The target was an ADF-H domain-containing protein from Pentapetalae.

Target sequence: MANAVSGMAVHDECKLKFVELKAKRNYRFIIFKIEDQEVVVERLGNPDETYEEFTESLPANECRYAVYDFDFITDENCQKSKIFFIAWSPDTSKVRSKMVYASSKDRFKRELDGIQVELQATDPSEMSLDIIKGRAL

Starting minibinder sequence: SSLSQEEIRDDMAVIRAMARMAIAQGASQDEVLTMMRNFRRFMESYGLQDHEEVMRFLRELRREVDEAYNQ

A model of the two together, with the target as the first chain:
């Protein structure tokens, strides 16, 4: 049973799926949604989905949290990866929703051990591949 | 962009309810204060760092939270 410690519960599936992403690398991304005072898993991205398919999955007028397992190859031809936490807060979303996601963010992140980079985005241009790669290096 | 007065007061009512629920459910003081700090930053992003009603609200809510943990 999820325990609501900060006035926003975190469903057990959120941590479990994040651990699977870290340990097994079986998801490219996870999208989380706040429903009824609880953060839940909304969508699990398959490893073969593109970054563009991920960004298209984020609703244009609703807030979300997401994690993205970003794989890249360095100029030295070394395979590397970094796990991004993305706070998606589009300007067209409801003000109450933006406030609730902003206020709850650090509590939720504490359940997700191993986040390496955090991004805040209000539209897709703030999370372009150039920005993601720049933050990964 | 700016928040209407109605939006400001609604957000204050919501964060107060969230803080009180967190206390009732056994959250640590640090967790509640972190939530309030993030709310303050949210208000500041709309230019409300010197807004009298918001600042008074935050002082009053901080007092309420401190009293709940320091009795």
């Amino acid at each position: 049973m999820a325990n609501a410690v900060s006035g926003m519960a975190v469903h057990d599936e959120c941590k479990l799926k994040f651990v699977e992403l870290k340990a097994k690398r079986n998801y490219r991304f996870i999208i989380f949604k706040i429903e009824d005072q609880e953060v839940v898993v909304e969508r699990l991205g398959n490893p073969d989905e593109t970054y563009e398919e991920f960004t298209e999955s984020l609703p244009a007028n609703e807030c979300r949290y997401a994690v993205y397992d970003f794989d890249f190859i360095t100029d030295e031809n070394c395979q590397k990866s970094k796990i991004f936490f993305i706070a998606w807060s589009p300007d067209t979303s409801k003000v109450r929703s933006k406030m609730v996601y902003a206020s709850s963010k650090d509590r939720f992140k504490r359940e997700l051990d191993g986040i390496q980079v955090e991004l805040q985005a209000t539209d897709p241009s703030e999370m372009s591949l150039d920005i993601i790669k720049g933050r990964a290096l | 962009s700016s928040l209407s007065q109605e939006e400001i007061r609604d957000d204050m009512a919501v964060i107060r309810a969230m803080a009180r629920m967190a206390i009732a459910q056994g959250a640590s003081q640090d967790e509640v204060l972190t939530m309030m700090r993030n709310f303050r930053r949210f208000m500041e992003s709309y230019g409300l760092q010197d807004h009298e009603e918001v600042m008074r609200f935050l002082r009053e809510l901080r007092r309420e939270v401190d009293e709940a943990y320091n009795q």

However plausible they may seem, the structures and binding effects described here were all computed, and none was measured.

The first trial, p.Asp11Tyr/p.Val14Asp/p.Met21Phe, was predicted to leave binding about the same. All three swaps lay in binder helix 1. Where Asp11 had met only target Met99, the larger tyrosine also reached Val95 and Arg96. Asp14 turned a packing contact with target Arg96 into a salt bridge, and Phe21 spread from target Gly7 to Ala4, Met8 and Ala9. Binder Tyr46 also reached target Val95, but binder Leu3 and Glu7 left it, and Ile15 left target Met99. Gains and losses may have cancelled, and the starting design remained the baseline.

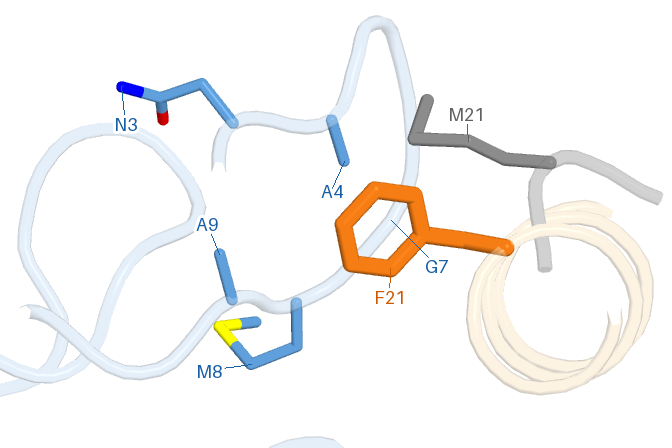
The p.Met21Phe swap beside target Ala4, Gly7, Met8 and Ala9, with the old side chain in gray, the new one in orange and target residues in blue. These views use one predicted model apiece and draw its polar contacts as dashes; the description keeps to bonds found in a majority of the models.

Next, p.Ile15Gln was predicted to diminish binding greatly. The isoleucine, in helix 1, had rested against target Met99, a natural pairing of hydrophobic side chains. With a polar amide in its place, the binder could not be positioned reliably. Losing that nonpolar contact may have been too costly in this sequence, and the swap was dropped.

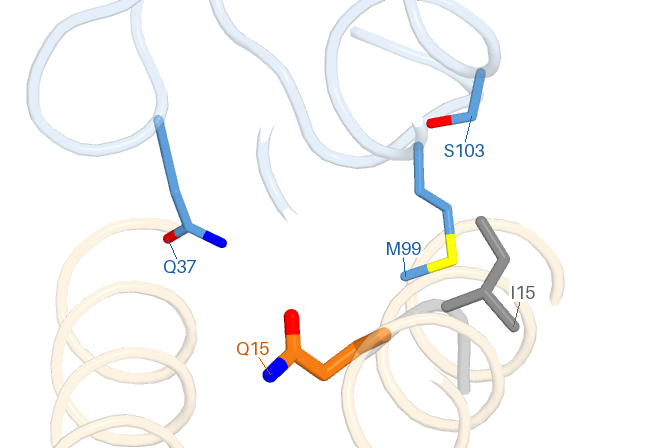
The p.Ile15Gln swap with target Gln37, Met99 and Ser103.

A large drop in predicted binding followed p.His51Asn. The histidine lay in a binder loop and had no consistent partner on the target, yet the variant yielded no trustworthy complex. The contacts did not explain this, and His51 was kept.

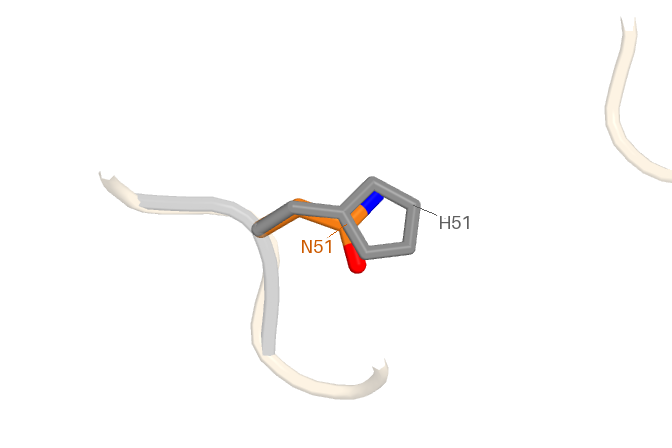
The p.His51Asn variant laid onto the earlier design's pose, with no target residue near enough to draw.

The combination p.Asp11Glu/p.Glu31Leu/p.Phe42Trp was predicted to diminish binding sharply. It lengthened the acid beside target Met99, removed the helix 2 charge that had paired with target Arg107 and Arg110, and enlarged the ring lying against target Val95, Lys98, Met99 and Ala102. Crowding by tryptophan and the loss of salt bridges were both possible causes, but the binder's placement was uncertain and no swap could be singled out. The baseline stood.

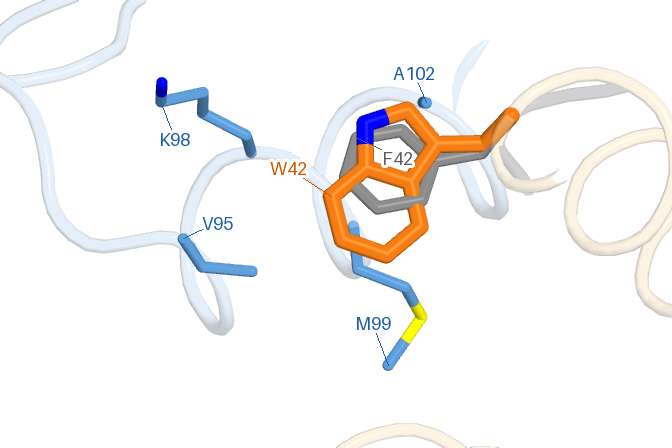
The p.Phe42Trp swap, laid onto the earlier design's pose, with target Val95, Lys98, Met99 and Ala102.

With p.Glu53Gln, predicted binding fell steeply. This swap neutralized an acid in binder helix 3 that had made no lasting contact with the target. No dependable binding arrangement emerged, and the contacts offered no reason why. The glutamate stayed.

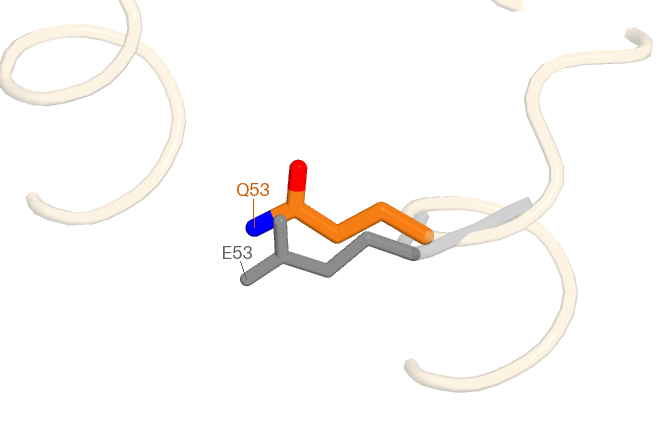
The p.Glu53Gln variant laid onto the earlier design's pose, with no target residue within drawing range.

The trial of p.Glu7Asp/p.Glu31Gln/p.Phe39Thr was predicted to diminish binding severely. It shortened the helix 1 side chain touching target Val95, neutralized the partner of target Arg107 and Arg110, and replaced a helix 2 ring against target Met99 with a small polar group. Any of these might have loosened the interface, but the modelled complex was too uncertain to show which. None was retained.

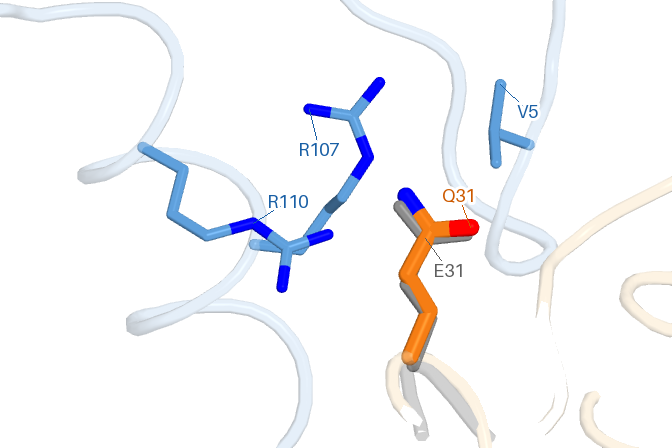
The p.Glu31Gln swap, laid onto the earlier design's pose, with target Val5, Arg107 and Arg110.

For p.Asp11Glu/p.Asp30Glu/p.Glu31Tyr, the prediction was diminished binding. Glu11 traded target Met99 for Val95 and a salt bridge with Arg96, while binder Asp10 lost its own bridge to that arginine. Glu30 preserved the pairing with target Arg110. Tyr31 gave up the salt bridges to target Arg107 and Arg110, instead leaning on Arg107 and Ser6 and hydrogen bonding to the Ser6 backbone. Binder Glu7 and Ala22 also lost contact with the target. The new interactions apparently did not repay the losses, and the baseline was unchanged.

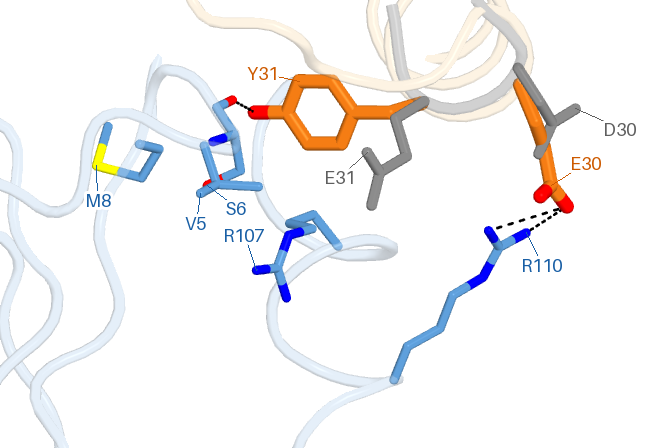
The p.Glu31Tyr and p.Asp30Glu swaps with target Val5, Ser6, Met8, Arg107 and Arg110.

The single swap p.Val14Thr was predicted to boost binding. Threonine has nearly the shape of valine, and it occupied the same helix 1 site against target Arg96 and Met99. Its hydroxyl may have suited the charged arginine's surroundings while its methyl preserved the packing, although the unchanged contacts could not confirm this. The variant became the baseline.

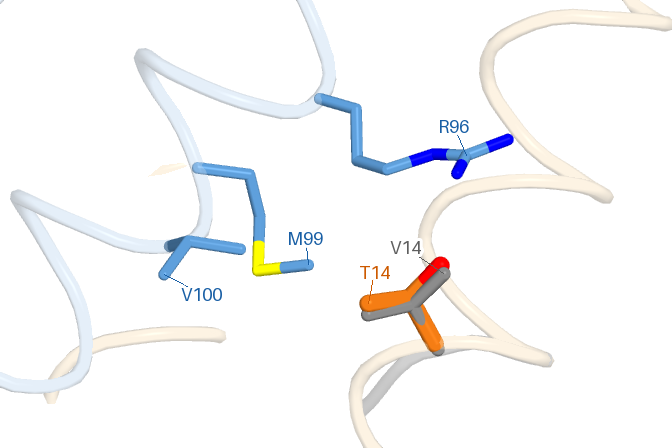
The p.Val14Thr swap with target Arg96, Met99 and Val100.

On that background, p.Met21Ala gave a boost in predicted binding. The helix 1 methionine had by then only grazed target Gln37, and alanine had no regular partner at all. The benefit was therefore probably indirect, perhaps because alanine favors a helix and the long, flexible side chain had contributed little. Ala21 joined Thr14 in the baseline.

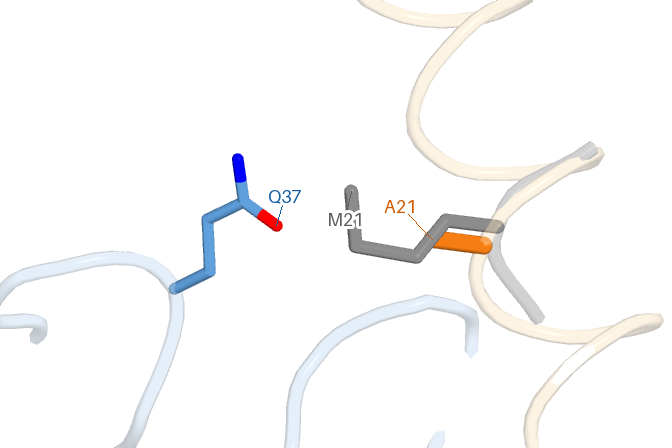
The p.Met21Ala swap near target Gln37.

Tried on the updated baseline, p.Ile15Gln was again predicted to diminish binding greatly. This time the glutamine could be seen forming a hydrogen bond with target Ser103, in place of the isoleucine's contact with target Met99. Here the polar bond seemed a poor exchange for hydrophobic packing, and the swap was set aside.

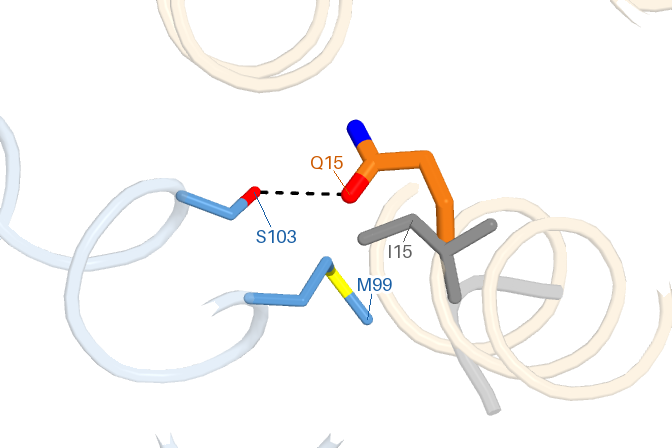
The p.Ile15Gln swap with target Met99 and Ser103.

A repeat of p.Glu53Gln was predicted to diminish binding heavily. As before, the helix 3 glutamate had no stable target partner, and the variant could not be placed with any certainty. An effect on the binder's own fold or overall charge was conceivable, but the interface supplied no explanation. Glu53 was kept.

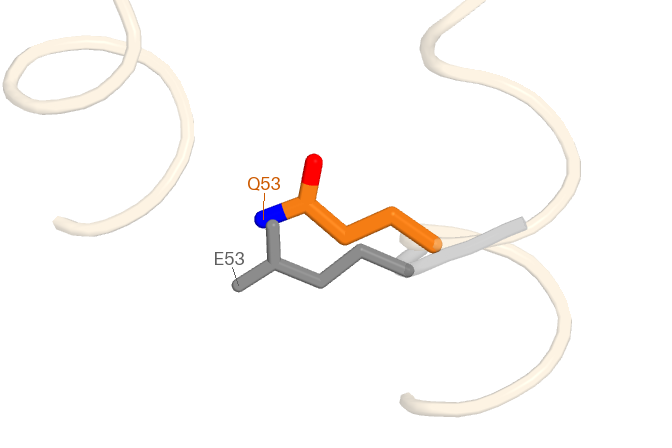
The p.Glu53Gln variant overlaid on the earlier design's pose, with no target residue close enough to show.

The combination p.Asp11Leu/p.Ile15Gln/p.Tyr46Gln was predicted to boost binding. Leucine replaced an acid beside target Met99 and extended the contact to Val95 and Arg96. Gln15 again exchanged target Met99 for a hydrogen bond to Ser103, and a backbone hydrogen bond appeared between binder Met35 and that serine. In helix 2, Tyr46 had only brushed target Lys98, and Gln46 made no sustained contact.

The contrast with p.Ile15Gln alone showed that its companions mattered. Leu11 may have supplied the nonpolar cover that position 15 gave up, making the hydrogen bond affordable, but its contribution was never separated from that of Gln46. All three swaps entered the baseline.

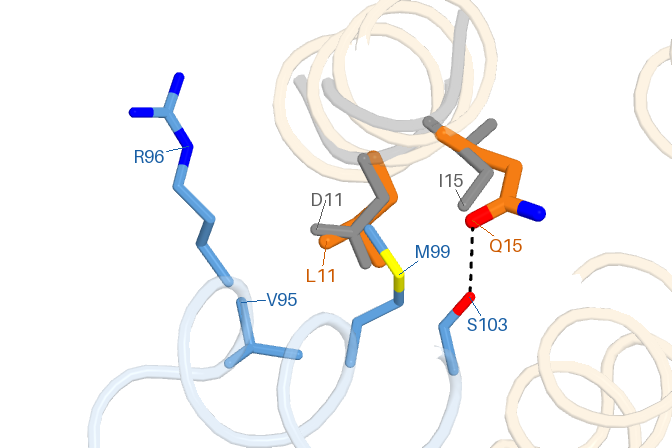
The p.Asp11Leu and p.Ile15Gln swaps with target Val95, Arg96, Met99 and Ser103.

Predicted binding was essentially unchanged by p.Glu31Ala. In this baseline the helix 2 glutamate lay against target Arg110 without its original salt bridges, and alanine kept only a faint touch. Position 31 thus appeared dispensable at this stage, perhaps because binder Asp30 already paired with that arginine. The baseline retained Glu31.

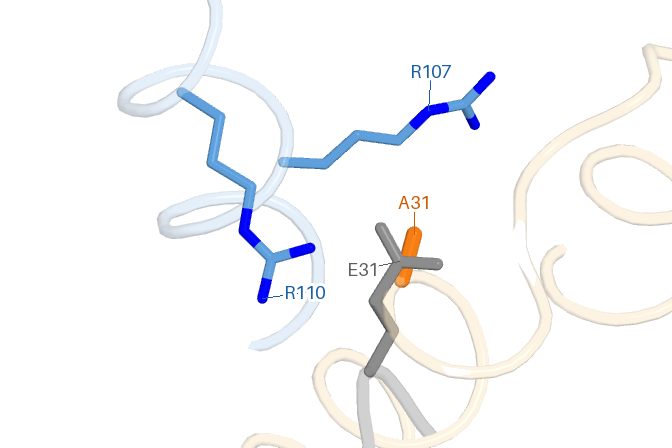
The p.Glu31Ala swap with target Arg107 and Arg110.

The swap p.Phe39Ala was predicted to diminish binding. Alanine still touched target Met99, but offered much less surface than the ring. Binder Met43 came against that methionine and Thr14 against target Arg96, while Gln15 and Met35 lost their hydrogen bonds to target Ser103 and Asp30 lost its salt bridge to target Arg110. The ring's bulk probably helped seat helix 2 so that these polar partners could meet. Phe39 stayed.

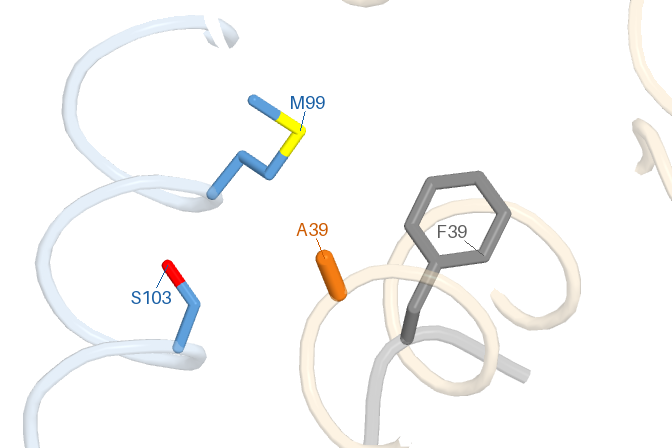
The p.Phe39Ala swap with target Met99 and Ser103.

A marked loss of predicted binding came with p.Glu31Asp/p.Met35Phe/p.Phe42Met. All three swaps fell in helix 2, shortening the acid at target Arg110, placing a rigid ring at target Ser103, and removing the ring that spanned target Val95, Lys98, Met99 and Ala102. No credible complex was obtained. Relocating aromatic bulk may have spoiled the fit, but the individual effects were unresolved, and the baseline was kept.

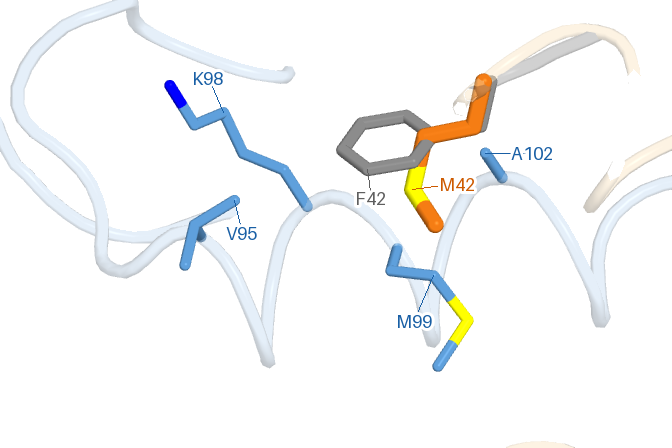
The p.Phe42Met swap, laid onto the earlier design's pose, with target Val95, Lys98, Met99 and Ala102.

The swap p.Ser2Pro was predicted to make little difference to binding. Neither residue engaged the target consistently from the binder's N-terminal loop, where proline's restricted backbone was presumably easy to accommodate. It was not carried forward.

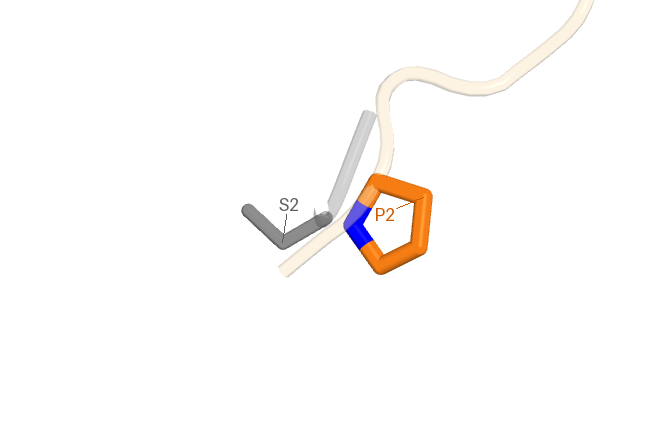
The p.Ser2Pro swap, with no target residue near enough to draw.

Binding was predicted to diminish with p.Phe42Leu. Leucine kept target Val95, Lys98 and Met99 but no longer reached Ala102. Binder Gln15, Met18 and Gln46 picked up contacts with target Met99, Ser103 and Val95, respectively. Further along helix 2, however, Asp30 lost its salt bridge to target Arg110, Thr34 left target Asp106, and the backbone hydrogen bond between Met35 and target Ser103 disappeared. Hydrophobicity alone seemed insufficient here, with the ring's breadth probably helping to align the helix. Phe42 was retained.

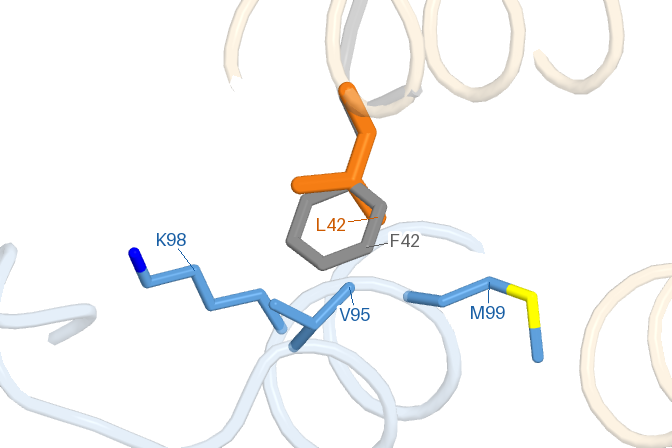
The p.Phe42Leu swap with target Val95, Lys98 and Met99, the old binder laid onto the new pose.

With p.Thr34Val, predicted binding held roughly steady. The similarly shaped valine lay against target Asp106 as threonine had, suggesting that the hydroxyl at this helix 2 position was not essential. Binder Asn38 gained a hydrogen bond to the backbone of target Ala102, to no evident advantage, and the baseline was left as it was.

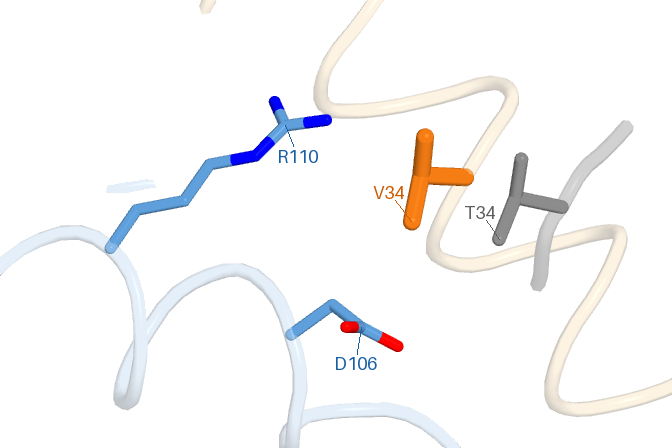
The p.Thr34Val swap with target Asp106 and Arg110.

The best design overall carried p.Asp11Leu/p.Val14Thr/p.Ile15Gln/p.Met21Ala/p.Tyr46Gln. It was predicted to bind far better than the starting design, and its interface was modelled with confidence.

Final minibinder sequence: SSLSQEEIRDLMATQRAMARAAIAQGASQDEVLTMMRNFRRFMESQGLQDHEEVMRFLRELRREVDEAYNQ

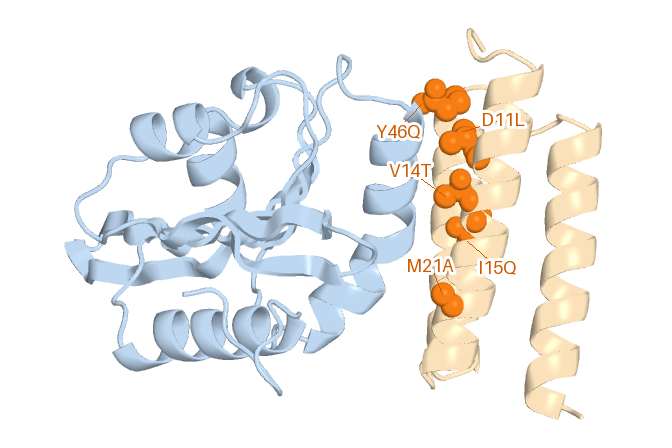
The whole final complex, with the target in pale blue, the binder in pale orange and side chains that differ from the start as orange spheres.

Taken together, the predictions favored a binder that covered the helical target surface around Val95, Met99, Val100 and Ala102 with largely nonpolar side chains. Helix 1 supplied leucine at 11, a compact threonine at 14 and methionine at 18, aided by loop residue Leu3. Helix 2 supplied phenylalanines at 39 and 42. Polar partners bordered this patch: binder Asp10 and Asp30 formed salt bridges with target Arg96 and Arg110, Gln15 and Met35 made hydrogen bonds with target Ser103, and Asn38 made one with target Asp106. At the periphery, alanine was preferred to methionine at binder position 21, while positions 2, 31 and 34 each tolerated a single swap.

The predictions argued against shrinking either phenylalanine, and against introducing Gln15 alone, since it was favored only in the company of Leu11 and Gln46. They also disfavored p.His51Asn and p.Glu53Gln, so lying outside the interface did not make a binder residue safe to change.